# Exploring a nanobody interface with a Streptomyces zinc finger protein

The target is a zinc finger domain-containing protein from Streptomyces, possibly just one domain of it.

Target sequence: MTSRAQLRLPQIEMRCSWCQASPGDPCTNQRGNRARRTDTHTARRDLWVIATTACPDCQAPAGTGCSAANGLPLTGVHPQREKSAADEHARAVEESSRNVQGRAERPR

Starting design, a 117-residue nanobody: QVQLAESGGGLVQPGGSLRLSCSASGGFDFINSMGWYRQAPGKQRELVASIDMKDDSNTNYADSVKGRFTISRDNVEKRVYLEMNNLKPEDTAVYYCNARRFGVNYWGQGTQVTVSS

Backbone model:
């Protein structure tokens, strides 16, 4: 049995627009001297959601931010978009785990 | 999901050259890196070469292929290439295209490269 694996947050692969943390580095406070250990800034997560999937609520395509009902840009993302991104990522992780292990995909 | 298709494998004599190609399709507006791994019978899959797909085109090569193999990318076509020169019998393997997107690896079906007299 392996240790409980820590889930790597997918948004870590993006630059944070709030604290400017580079891809792969944790978010920090604005001075850069304290790292966040278990989460990221909301702006970073929202960028990942936008890059990952289209929005089921406002139909914004992947790569384009959400629009509010009045047609103006939404400051964050619609909750359904966030859920869609999380679901897509969970499926990708599951499929990748089968392929990385090789056993489920290989003949005996 | 990201789908990958490889081409360019085949049979070649020692000292010969091949060029592998891989294209990405699907929901791939964002791919962090692409590259090539290889697996010979009875061995584990190993990195051959990788290239960052975003702003910087940083590359990484296995020591065993440095100076002989070159990875490159075509941002317009969302393709990567592996130029393989001075091929040796130990390069014989199935070569898999790889893409990494938000910490998840995606794989092609593989293309056989055989280097034999």
């Amino acid at each position: 049995m392996t240790s409980r694996a820590q889930l790597r947050l997918p948004q870590i692969e993006m630059r944070c627009s709030w604290c400017q943390a580079s891809p792969g580095d944790p978010c920090t406070n604005q001075r850069g001297n304290r790292a966040r250990r278990t989460d990221t800034h909301t702006a970073r997560r929202d960028l990942w959601v936008i890059a990952t999937t289209a929005c089921p609520d406002c139909q914004a395509p992947a790569g384009t931010g959400c629009s509010a009902a009045n047609g103006l840009p939404l400051t964050g993302v619609h909750p359904q978009r966030e859920k869609s991104a999380a679901d897509e990522h969970a499926r990708a992780v599951e499929e990748s785990s089968r392929n990385v292990q090789g056993r489920a995909e290989r003949p005996r | 999901q990201v789908q990958l298709a490889e081409s360019g494998g085949g049979l070649v004599q020692p000292g010969g050259s091949l060029r592998l190609s891989c294209s990405a399709s699907g929901g791939f507006d964002f791919i962090n890196s692409m590259g090539w791994y290889r697996q010979a019978p009875g061995k584990q899959r190993e990195l051959v070469a990788s290239i960052d797909m975003k702003d910087d085109s940083n590359t990484n090569y296995a020591d065993s292929v440095k100076g002989r193999f070159t990875i490159s990318r075509d941002n317009v076509e969302k393709r990567v290439y592996l130029e393989m020169n001075n091929l040796k019998p130990e390069d014989t393997a199935v070569y898999y295209c790889n893409a990494r997107r938000f910490g998840v690896n995606y794989w092609g079906q593989g293309t056989q490269v055989t280097v034999s007299s």

Numbering runs sequentially along each chain and follows no antibody scheme. All structures and binding effects here come from a prediction model, not from laboratory measurement.

The nanobody starts out holding the target through its CDR1 and CDR3 loops. In CDR1, F30 rests on target M14 and A51, and N32 hydrogen bonds to the backbone of target E13. In CDR3, R100 forms a salt bridge with E13, while R101 hydrogen bonds to the target backbone at A51 and T52. Binder F102 lies against target P10, M14, W48 and A51, and binder V104 against target A92 and V93.

Each candidate is made from, and compared with, the best design so far, called the parent sequence.

## 1. Position 32

Binder N32 lies against target E13 and hydrogen bonds to its backbone. What happens with N to L at position 32?

Result: The candidate is predicted to bind worse and is set aside. No reliable pose emerges. Leucine's side chain cannot hydrogen bond, which may matter in this starting interface.

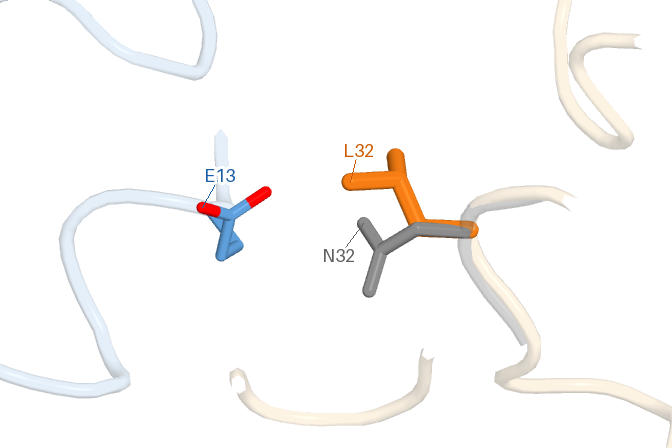
N to L at position 32 beside target E13, overlaid on the parent's pose, with the old side chain gray, the new one orange and target residues blue. Each close-up shows one of several predicted models, with close polar atoms joined by dashes; only those that persist from model to model count as bonds in the text.

## 2. Positions 100 and 103

Binder R100 pairs with target E13, which binder G103 only grazes. How do R to Y at position 100 and G to H at position 103 fare together?

Result: The predicted effect is negative, and neither mutation is kept. The binder's placement becomes uncertain. Losing the salt bridge is a plausible cause, but the two effects cannot be separated.

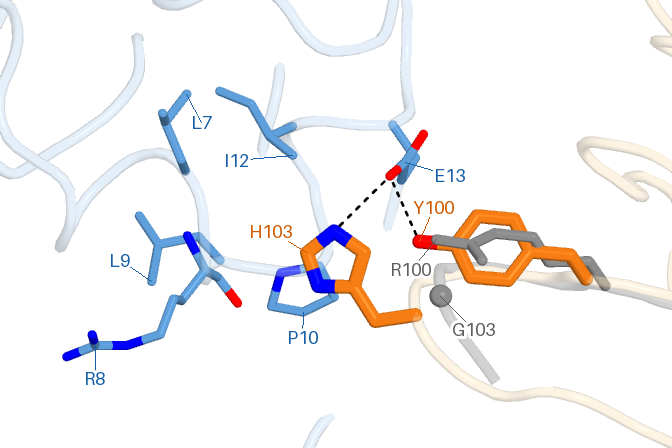
R to Y at position 100 and G to H at position 103, with target L7 to P10, I12 and E13.

## 3. Position 105

Binder N105, in CDR3, just brushes target S96. What does N to G at position 105 do?

Result: The modelled interface deteriorates, so the parent sequence stays. Glycine still brushes S96, but the pose shifts. Binder Q1 gains a hydrogen bond to target E95, while target E13 loses its hydrogen bond with N32 and its salt bridge with R100. Glycine's flexibility may loosen the loop.

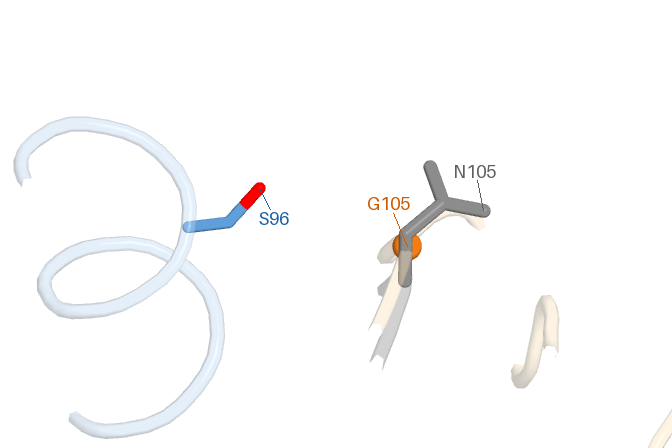
N to G at position 105, near target S96.

## 4. Position 100

Binder R100 offers a positive charge to target E13. What follows from R to H at position 100 alone?

Result: This candidate is predicted to bind far more weakly and is dropped. It has no dependable pose. Histidine is shorter than arginine and mostly neutral, so it probably cannot sustain the salt bridge.

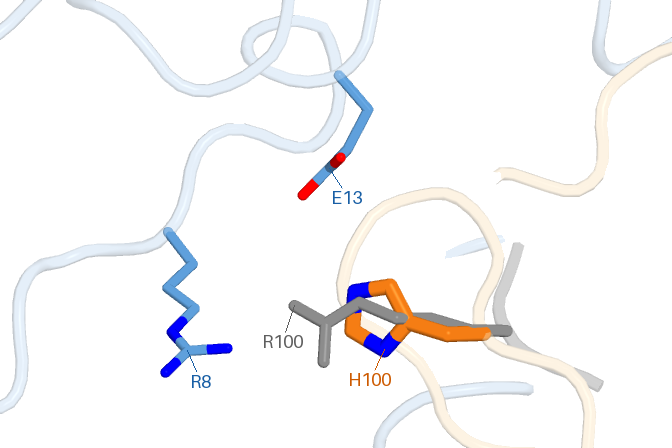
R to H at position 100, with target R8 and E13.

## 5. Position 30

The ring of binder F30 covers target M14 and A51. How does the complex respond to F to V at position 30?

Result: The mutation is predicted to destabilize the complex greatly, and F30 stays. The model settles on no clear arrangement. Valine is also nonpolar, but probably too small to span the same patch.

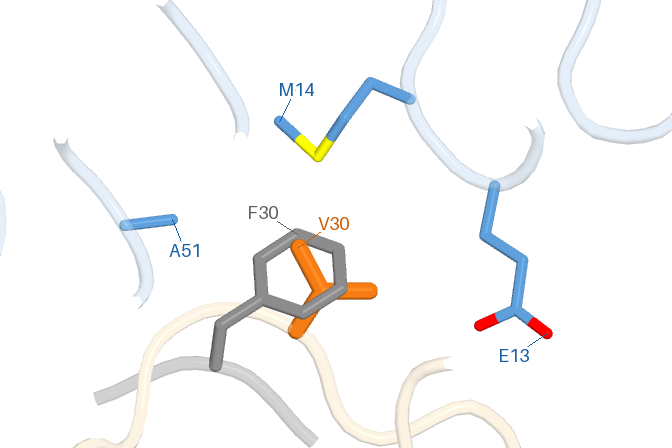
F to V at position 30, with target E13, M14 and A51.

## 6. Position 30

Isoleucine is one carbon larger than valine. With binder F30 still on target M14 and A51, what comes of F to I at position 30?

Result: The predicted effect is strongly negative, and the mutation is discarded. Again no pose can be trusted. Hydrophobicity alone seems insufficient here, and the ring's reach or flat shape may count.

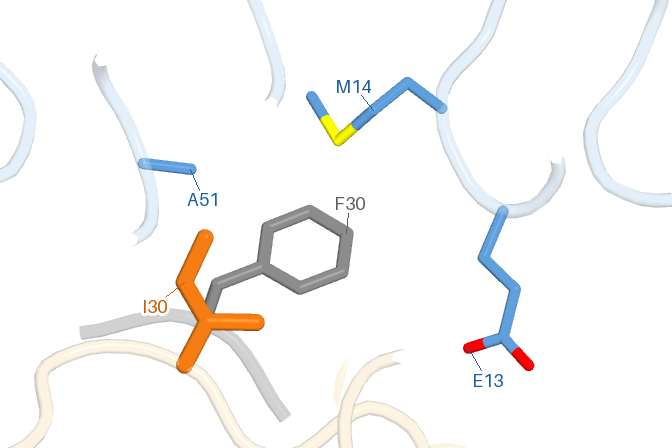
F to I at position 30, with target E13, M14 and A51.

## 7. Position 101

Binder R101 hydrogen bonds to the target backbone at A51 and T52. What is the effect of R to Q at position 101?

Result: The candidate is predicted to bind much worse, leaving the parent sequence unchanged. Its docking is unresolved. Glutamine can donate hydrogen bonds, but it lacks arginine's length and charge, either of which could be needed.

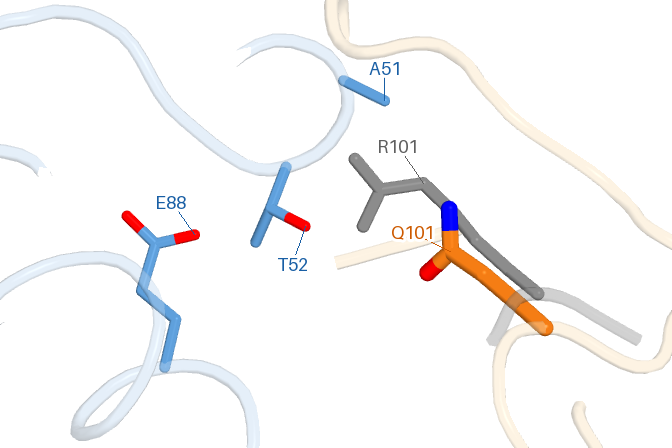
R to Q at position 101, with target A51, T52 and E88.

## 8. Position 103

Binder G103 has no side chain and hardly meets target E13. How does G to L at position 103 fare?

Result: The modelled interface improves, and this candidate becomes the parent sequence. L103 nestles against target R8, P10, I12 and E13, and its backbone hydrogen bonds to E13. Leucine probably fills space that glycine leaves empty, burying nonpolar surface and steadying the loop.

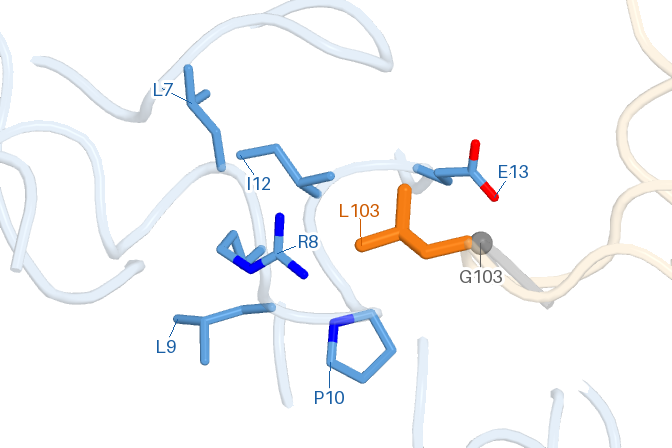
G to L at position 103, with target L7 to P10, I12 and E13.

## 9. Positions 54 and 55

In CDR2, binder K54 makes no lasting contact and D55 only skims target P23. What happens with K to Y at position 54 and D to E at position 55?

Result: The pair is predicted to bind more tightly, and both mutations join L103 in the parent sequence. Y54 lies on target M14 and P23 and hydrogen bonds to the backbone of R15. E55 touches target R15 and P23 and forms a salt bridge with R15. Binder R101 also gains a salt bridge to target E88.

A ring suits the nonpolar methionine and proline, and glutamate reaches farther than aspartate. Both may help, but neither is tested alone.

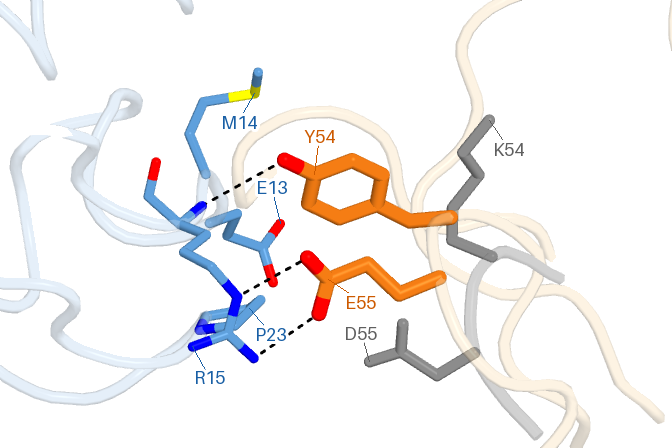
K to Y at position 54 and D to E at position 55, with target E13, M14, R15 and P23.

## 10. Positions 55 and 101

Binder E55 contacts target P23 and pairs with R15, while binder R101 bonds to target E88 and the T52 backbone. What do E to D at position 55 and R to T at position 101 do?

Result: The predicted effect is severely negative, and neither is retained. The complex has no well-defined pose. Both side chains get shorter, and position 101 loses its charge. The large predicted loss with glutamine there makes threonine a suspect, though aspartate may contribute.

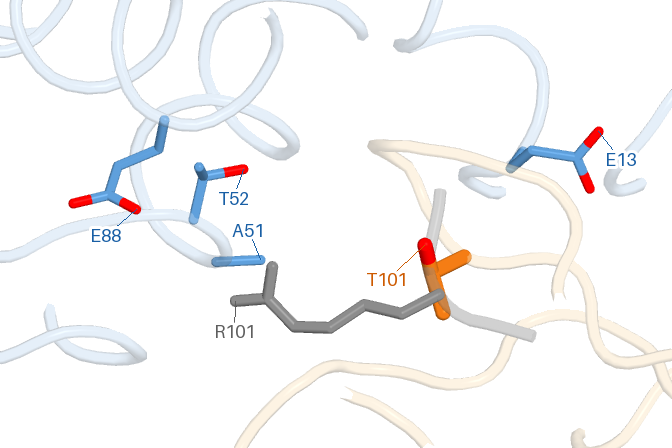
R to T at position 101, with target E13, A51, T52 and E88.

## 11. Position 30

Binder F30 continues to rest on target M14 and A51. What follows from F to D at position 30?

Result: The candidate is predicted to bind far worse and is not kept. The model cannot place it reliably. Aspartate removes the ring and brings a charge to a nonpolar patch, probably a poor match on both grounds.

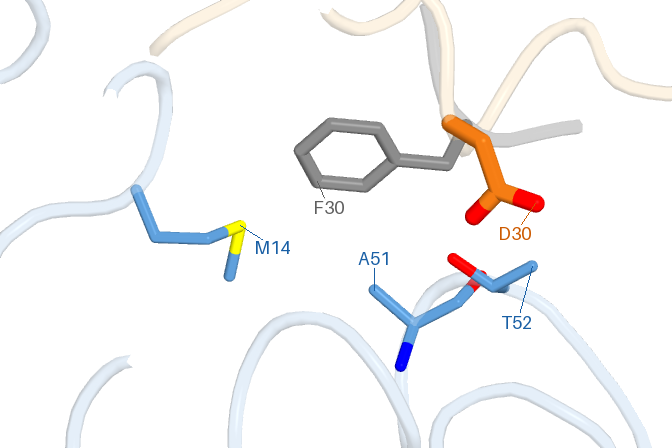
F to D at position 30, overlaid on the parent's pose, with target M14, A51 and T52.

## 12. Position 103

Binder L103 lies along target R8, L9, P10, I12 and E13, with a backbone hydrogen bond to E13. How does its isomer fare, with L to I at position 103?

Result: The modelled interface deteriorates sharply, so leucine remains. I103 touches target R8, E13 and H89, but loses L9, P10, I12 and the hydrogen bond. Elsewhere, binder E55 and R100 stop packing against target R15 and E13 respectively, and R101 loses its salt bridge to E88. Isoleucine branches closer to the backbone, which may keep the loop from seating as before.

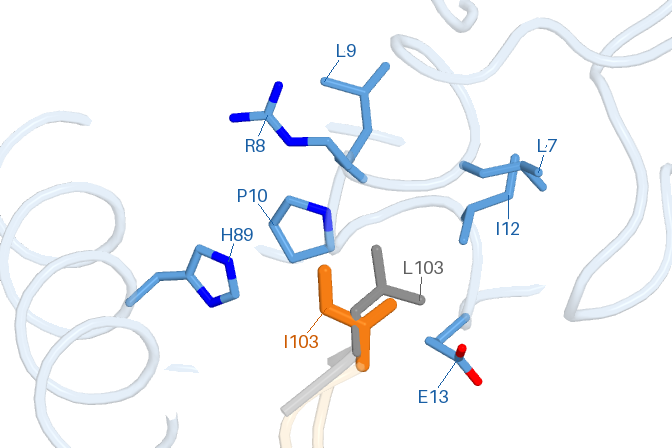
L to I at position 103, with target L7 to P10, I12, E13 and H89.

## 13. Positions 30 and 105

Binder F30 sits on target M14 and A51, and binder N105 grazes target S96. What comes of F to Y at position 30 with N to G at position 105?

Result: The combination is predicted to bind more weakly, and the parent sequence stands. Y30 keeps M14 and A51 and adds a hydrogen bond to the target E13 backbone, while G105 still grazes S96. However, binder Y54 loses its contact with M14 and its bond to R15, and R100 no longer packs against E13. Since G105 alone has a negative predicted effect in candidate 3, the loss cannot be pinned on tyrosine.

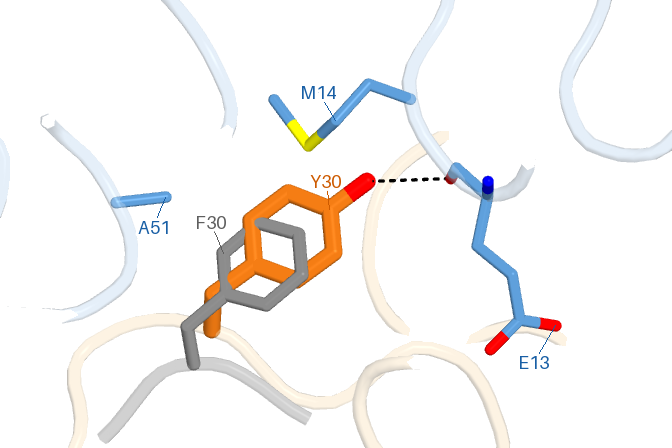
F to Y at position 30, with target E13, M14 and A51.

## 14. Position 106

Binder Y106, at the end of CDR3, lightly touches target A92. What does Y to N at position 106 do?

Result: The predicted effect is roughly neutral, and the parent sequence is retained. N106 has no persistent target contact, suggesting that this position contributes little.

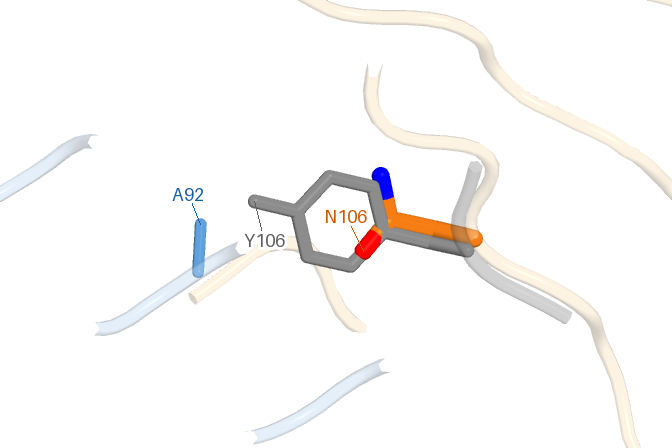
Y to N at position 106, near target A92.

## 15. Position 101

Binder R101 reaches both target E88 and the T52 backbone. What is the effect of R to N at position 101?

Result: The mutation is predicted to destabilize the complex severely and is rejected. No convincing pose is found. Like glutamine and threonine, asparagine is neutral and shorter than arginine, so reach and charge again seem important.

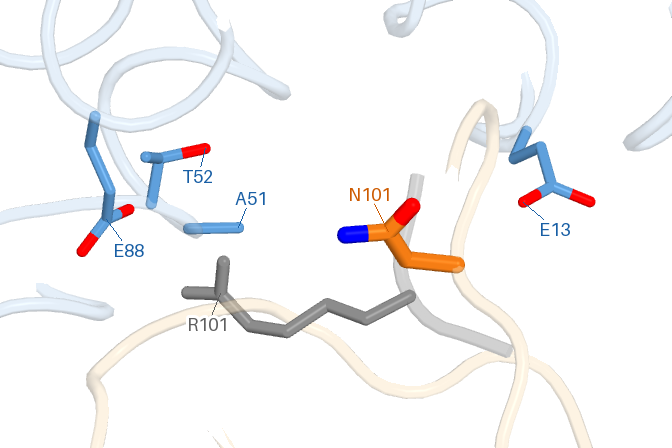
R to N at position 101, overlaid on the parent's pose, with target E13, A51, T52 and E88.

## 16. Position 32

Binder N32 still touches target E13 and bonds to its backbone, but the parent sequence now carries Y54, E55 and L103. How does N to L at position 32 fare here?

Result: The candidate is predicted to bind better and becomes the parent sequence. L32 rests against E13 without the hydrogen bond. Binder F30 gains contact with E13 and leaves A51, R100 stops packing against E13, and R101 loses its bond to the T52 backbone.

The same mutation has the opposite predicted effect in candidate 1. Perhaps the added CDR2 and CDR3 contacts now hold the pose, making asparagine's bond dispensable, though the contacts alone do not explain the gain.

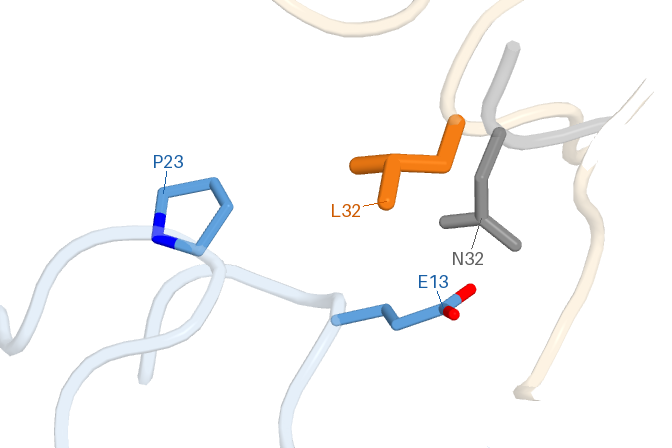
N to L at position 32, with target E13 and P23.

## The best design overall

Candidate 16 carries L32, Y54, E55 and L103. It is predicted to bind far better than the starting design, and its interface is modelled with confidence.

Final sequence: QVQLAESGGGLVQPGGSLRLSCSASGGFDFILSMGWYRQAPGKQRELVASIDMYEDSNTNYADSVKGRFTISRDNVEKRVYLEMNNLKPEDTAVYYCNARRFLVNYWGQGTQVTVSS

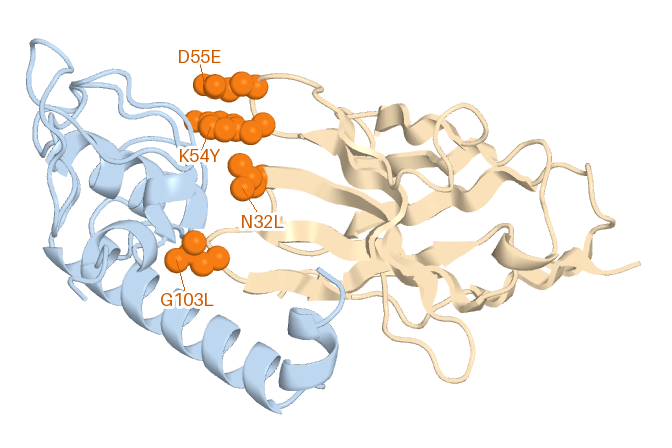
The whole final complex, with the target pale blue, the binder pale orange and side chains that differ from the start as orange spheres.

## What this target wants from a binder

The predictions favor a binder centered on the target loop and helix around R8 to R15, especially E13. In CDR3, they favor arginine at position 100 for a salt bridge to E13, and arginine at 101 to reach the target backbone near A51. Leucine at 103 fits along target R8 to P10 and bonds to E13 through its backbone. Binder F102 and V104 supply further nonpolar contact, though neither is varied.

In CDR2, the favored pair is an aromatic Y54 over target M14 and P23 with an acidic E55 facing R15. In CDR1, the predictions favor phenylalanine at 30 against target M14. They favor leucine at 32 only in the design that already has Y54, E55 and L103.

The predictions argue against smaller or charged replacements for binder F30, neutral replacements for R100 or R101, isoleucine at 103 and glycine at 105. Position 106 appears more tolerant.